A minibinder for a Knr4/Smi1-like domain

The surface we're looking at was made of short helices, neighbouring loops and the edges of strands, on a Knr4/Smi1-like domain-containing protein from Virgisporangium. A 66-residue minibinder was set against it. None of these binders was made or tested; every structure and binding effect was computed.

Here was the target: MADSDIRPYGRLDPGRLAMLETGLGRTLPPVYRAWLGATNGAYIVGEHGIPGCPFVLFEERPLFGVHQHFRPFDLFAADALYRRPWLSTDHLVFAAPSGGLLVVRVSPPAADAIFFLPEDAMTGQPGAAADAVRERHLVPLADDINDFGHQLRTLVTA

And here was the starting binder: MKLTKEQKKERFKNRVIRTGRKDFIKHLKRDGIKIDEKDKAKVDKLQSKFLDLFLEEQPGFLDNEN

The predicted pose of the binder on its target:
Amino acid sequence: MADSDIRPYGRLDPGRLAMLETGLGRTLPPVYRAWLGATNGAYIVGEHGIPGCPFVLFEERPLFGVHQHFRPFDLFAADALYRRPWLSTDHLVFAAPSGGLLVVRVSPPAADAIFFLPEDAMTGQPGAAADAVRERHLVPLADDINDFGHQLRTLVTA
Amino acid sequence: MKLTKEQKKERFKNRVIRTGRKDFIKHLKRDGIKIDEKDKAKVDKLQSKFLDLFLEEQPGFLDNEN
């Protein structure tokens, strides 16, 4: 993930990463965990997406990290706000772009895989049965967060 | 046109404040912080304060923004 418009916040202290896992009650899958440790999420300059997918990332819709001072960019806060209403603990929301949610699978099988939840599927009441229905709408995007990052393209035409 | 460091910071903060106000308020409510949602000036001032702290944790990440 070397695009100058996708800007990591910086290395994440291992102690703070472990505290995130404790707070979530979940161990992160290994490729995502390594990426998060190296980047602590990423700020997005200009509109980015994957061709054929309806989501758009931009400055106010970044890739989340551990940011206790600014909850809108914070993974733990995003779990409470975005995951709990729609998805089981098998997934972690790592971004909330326009068009839906971006999630990484925490649980086997396919731990580390990246999915997109379309906003059309963000309906119904919280609960395990409804989570299972919504999770059938997840669109596979990538094998892991690094592959996902390599697929992102600037959407603004010069 | 090149922006100064302060201009880059203000542009970043204003952009986040303008489009992220709704989500920021949701987070305040979950944290138990009472605020008058209709008083946008106070909400924006609070968000600006938190963004300053956020930026202090990532010095220089705005340096390449134009």

A script chose each mutation and made it on the best design so far, which I'll call the template. Mutations always refer to the binder.

Here's what H27M, in the first helix, did to the binder: it lowered predicted affinity. Neither the starting histidine version nor the methionine version settled into a reliable position on the target, so contacts couldn't explain the difference.

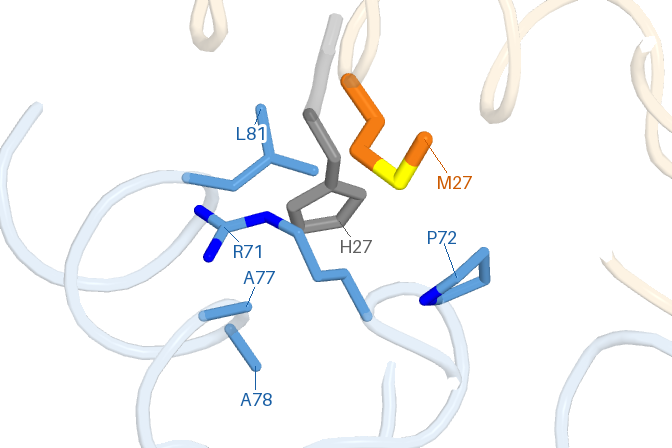
H27M near R71, P72, A77, A78 and L81, with the old side chain gray, the new one orange and target residues blue. These views use one predicted model apiece and draw its polar contacts as dashes; the description keeps to bonds found in a majority of the models.

Introducing F61L into the binder's tail loop increased its predicted affinity. The binder now had a credible placement, with leucine against the target's Y9 and Y43 and its backbone hydrogen-bonded to the target's R7. Perhaps the smaller side chain let the loop settle. This became the template.

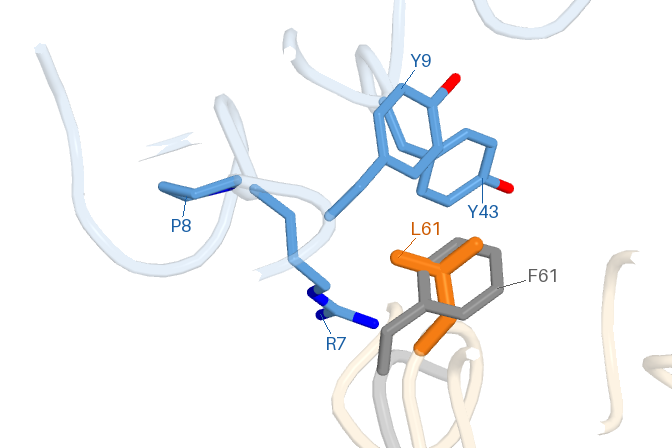
F61L beside target R7, P8, Y9 and Y43.

With F50D, in the second helix, the binder was expected to bind far less tightly. Phenylalanine had rested against the target's F70, and with aspartate the placement became uncertain. A short, charged group was presumably a poor partner for that ring.

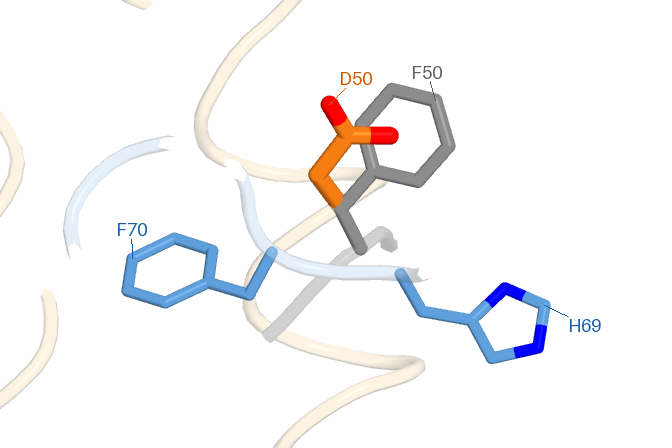
F50D beside target H69 and F70.

Predicted binding, given E57I in the same helix, dropped sharply. Glutamate had lain against the target's H69 and hydrogen-bonded to it. Isoleucine's side chain can't make that bond, and the mutant had no dependable binding position.

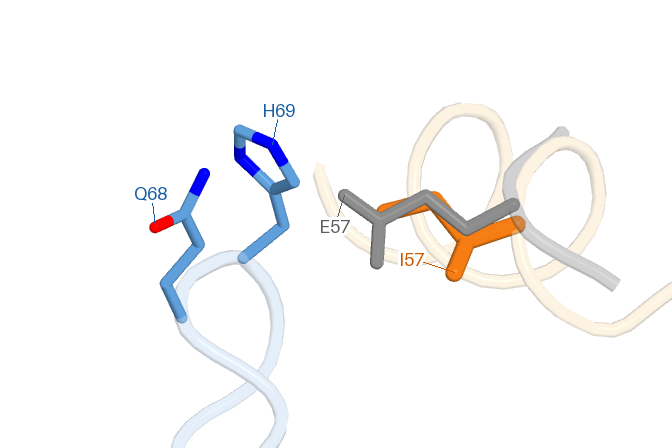
E57I laid onto the template's pose, with target Q68 and H69.

Applied to the template, F24Y in the first helix strongly favored binding in the model. Both rings sat against the target's P72, as aromatic rings often do with proline. The added hydroxyl showed no new contact, so the gain went unexplained. The template now carried F24Y/F61L.

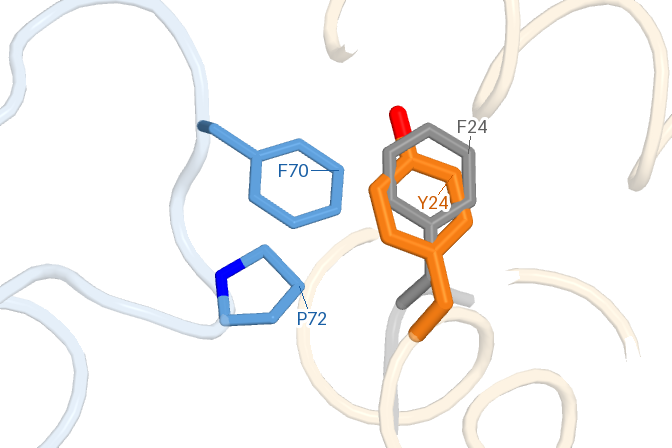
F24Y beside target F70 and P72.

The V16H mutant's affinity was estimated to be far lower than the template's. Valine, in the first helix, had nestled among the target's E60, F70 and F73. Histidine left no trustworthy pose, probably because it was too large or polar for that space.

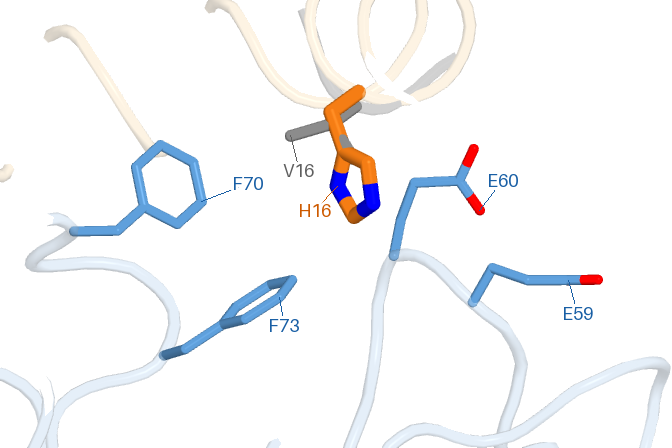
V16H beside target E59, E60, F70 and F73.

Here's what E57Q did: it cut predicted affinity heavily. Glutamine lost the hold on the target's H69 and found no lasting partner, and a new salt bridge from binder D23 to target R61 didn't compensate. Since glutamine is nearly glutamate's shape, this and the isoleucine result suggested that the carboxylate itself mattered.

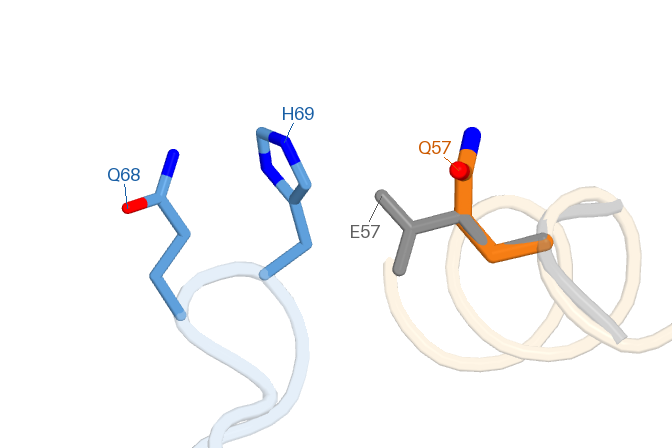
E57Q beside target Q68 and H69.

Introducing D23N into the first helix greatly decreased predicted affinity. Yet asparagine hydrogen-bonded to the target's Y82 just as aspartate had. The lost negative charge may have been responsible, but the contacts alone didn't tell us.

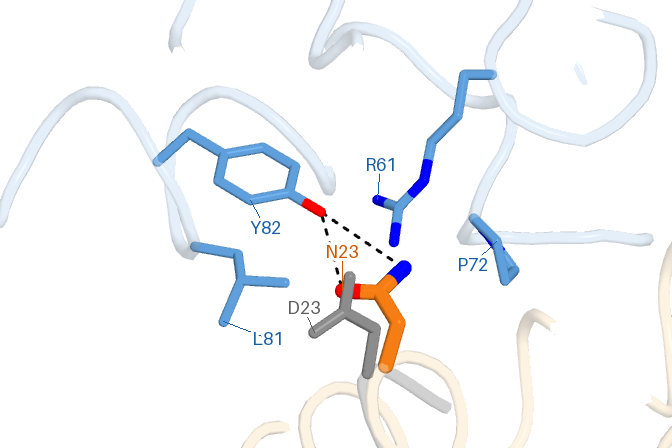
D23N beside target R61, P72, L81 and Y82.

With L61K, the binder was expected to bind about as tightly as before. Lysine only grazed the target's P8 and Y9, giving up leucine's snug fit against Y9 and Y43 and the backbone bond to R7. Those contacts were apparently dispensable, though with no clear gain the template kept leucine.

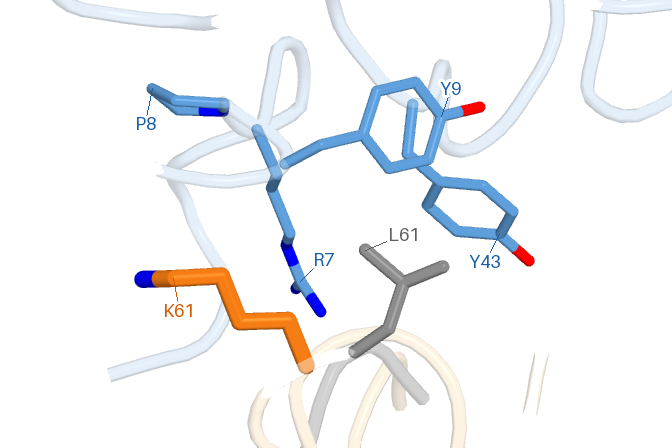
L61K beside target R7, P8, Y9 and Y43.

Modelled binding, given L61F, fell steeply. The restored phenylalanine still met the target's Y9 and Y43, but the bond to R7 vanished and binder L62 left Y43. New contacts from the binder's R15, T19 and D23 to the target's E59, E60 and R61, respectively, didn't rescue it. Because lysine had shed the R7 bond harmlessly, the likelier trouble was a rigid ring displacing the loop.

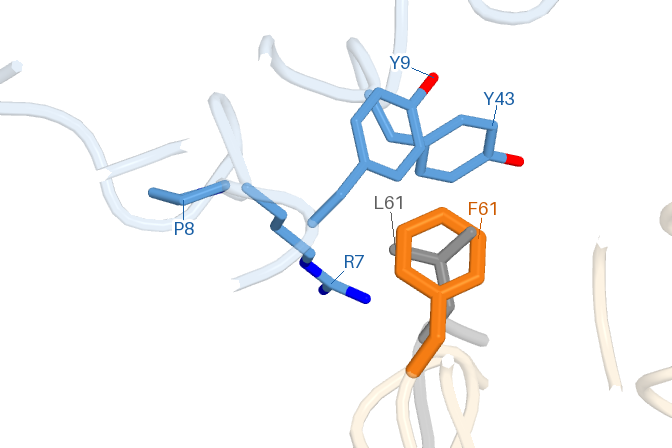
L61F beside target R7, P8, Y9 and Y43.

Applied to the template, R30K in the first helix disfavored predicted binding. Arginine had lain across the target's A80 and L81 and hydrogen-bonded to the A80 backbone, despite the like charge of target R84 nearby. Lysine kept the charge but only brushed A80 and L81, suggesting that arginine's reach and flat tip were what counted.

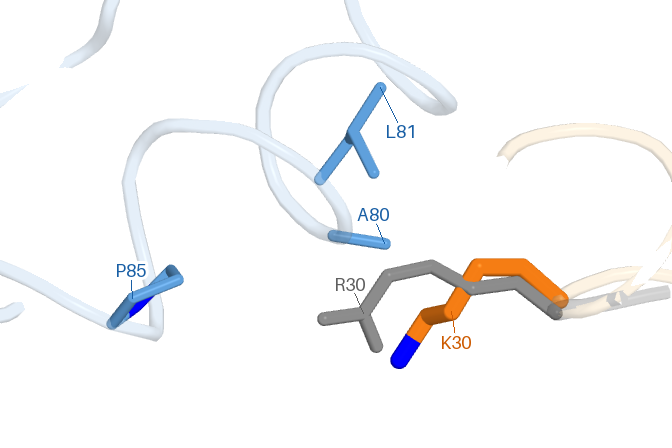
R30K beside target A80, L81 and P85.

Next door, the D31H mutant's affinity was estimated to be far below the template's. Aspartate had formed a salt bridge with the target's R71. Histidine offered no negative charge to pair with it, which may be why the binder no longer docked convincingly.

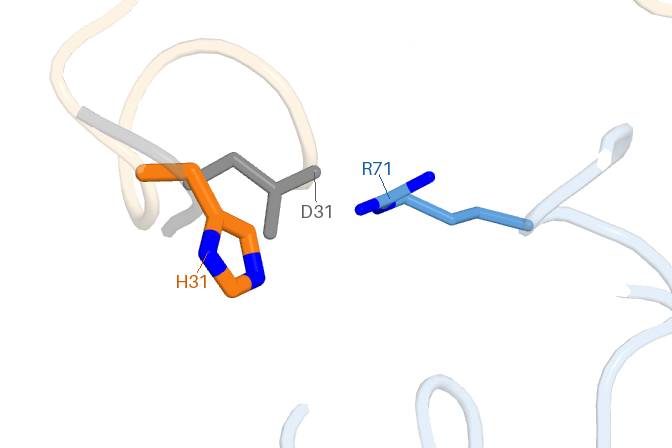
D31H laid onto the template's pose, with target R71.

Here's what F54I did in the second helix: it lowered predicted affinity by a wide margin. Phenylalanine had sat among the target's Y9, H67, F70 and F73, all rings. With isoleucine the pose became doubtful, so being hydrophobic seemed insufficient without a broad aromatic face.

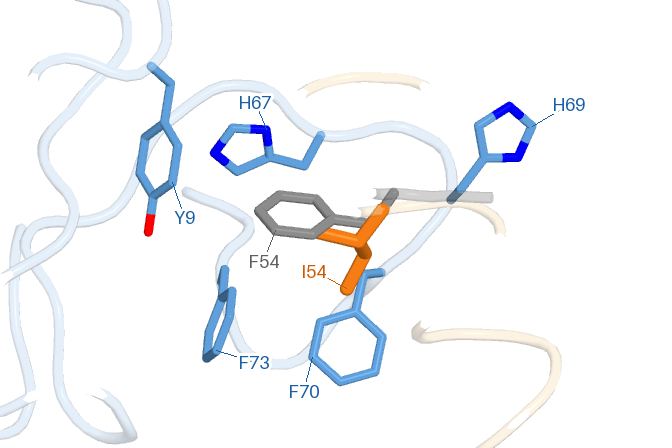
F54I laid onto the template's pose, with target Y9, H67, H69, F70 and F73.

Introducing H27F increased the binder's predicted affinity. Histidine had touched the target's R71, P72, A77 and L81. Phenylalanine kept those and reached A78 and Y82, while binder D23 also settled against Y82. A larger, nonpolar ring seemed to fill this largely hydrophobic site better, and H27F joined the template.

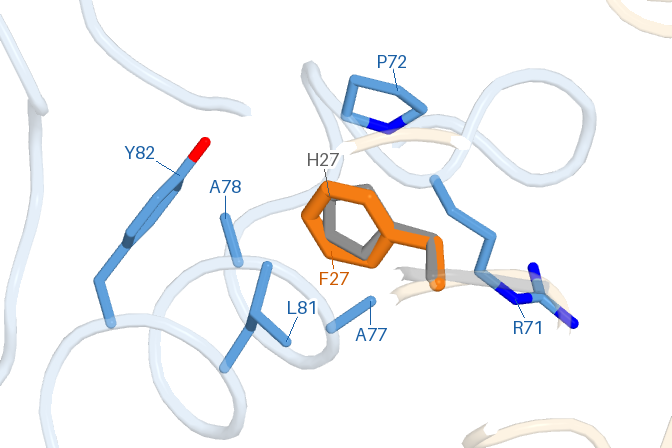
H27F beside target R71, P72, A77, A78, L81 and Y82.

With F27M, the binder was expected to bind much less tightly. Methionine kept the target's R71, P72, A77 and L81 but lost A78 and Y82. Binder Y24 and R30 slipped off target F70 and L81, outweighing, it seemed, new contacts by binder T19 and D23. Methionine had now trailed both histidine and phenylalanine, which pointed to a preference for a flat ring.

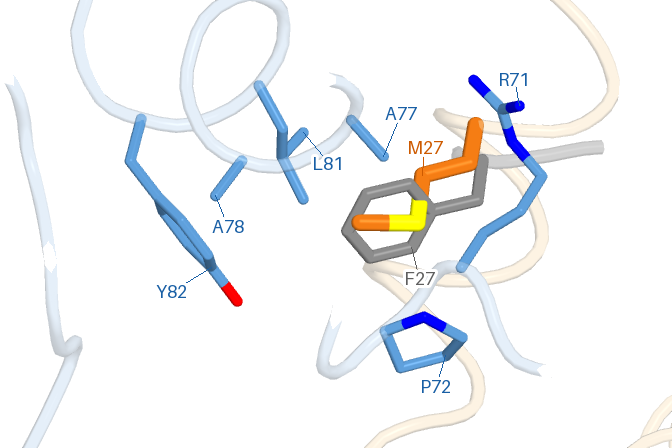
F27M beside target R71, P72, A77, A78, L81 and Y82.

Predicted binding, given Y24I, dropped a long way. In this template tyrosine spanned the target's F70 and P72, and isoleucine left the placement unresolved. A short, branched side chain probably couldn't cover that surface, though ring shape alone wouldn't explain tyrosine's advantage over phenylalanine.

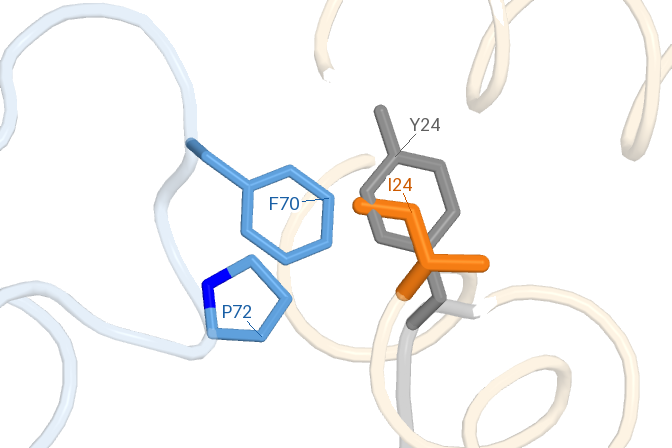
Y24I beside target F70 and P72.

Applied to the template, R30E strongly disfavored binding in the model. Reversing the charge removed the like-charge pairing with target R84, but glutamate scarcely reached A80 and L81, and binder D23 and F27 lost their packing against target Y82 and A78. As with lysine, coverage of this patch seemed to matter more than charge.

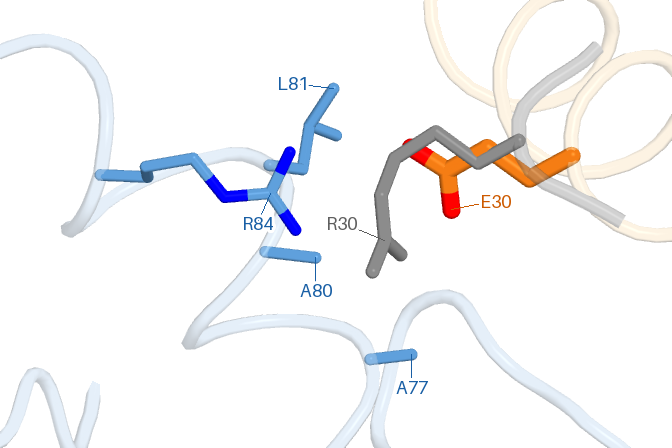
R30E beside target A77, A80, L81 and R84.

So the best design overall carried F24Y/H27F/F61L. It was predicted to bind far better than the start, and its interface was modelled with confidence.

Here was its sequence: MKLTKEQKKERFKNRVIRTGRKDYIKFLKRDGIKIDEKDKAKVDKLQSKFLDLFLEEQPGLLDNEN

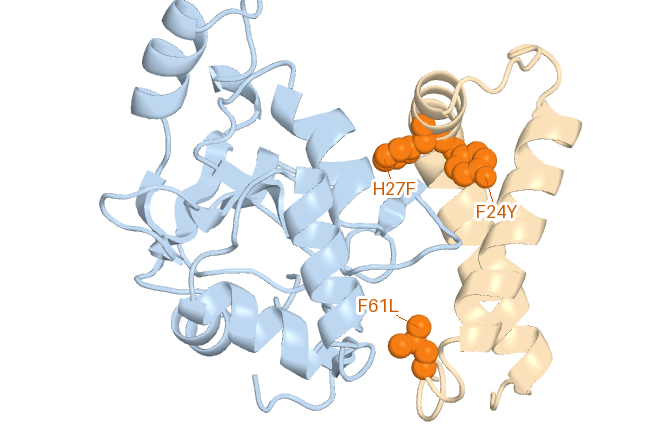
The whole final complex, with the target pale blue, the binder pale orange and the side chains that differ from the start as orange spheres.

What, then, did this target want? The predictions favored a nonpolar, ring-rich core: binder Y24 over target F70 and P72, F27 in the site running from R71 to Y82, and F54 among Y9, H67, F70 and F73. They also favored compact valine at binder position 16, and phenylalanine at 50, which finally lay against target H69.

Around that core, they favored acids at binder positions 23, 31 and 57, facing target Y82, R71 and Q68/H69, respectively, and arginine at 30 across target A80 and L81. Binder position 61 accepted leucine or lysine. The binder's F12, R15 and several tail residues also made contacts, but weren't varied.

What the predictions told us to avoid was replacing the core rings with non-aromatic side chains, neutralizing those acids even with look-alike amides, swapping the arginine for lysine or glutamate, and putting histidine at 16 or phenylalanine at 61.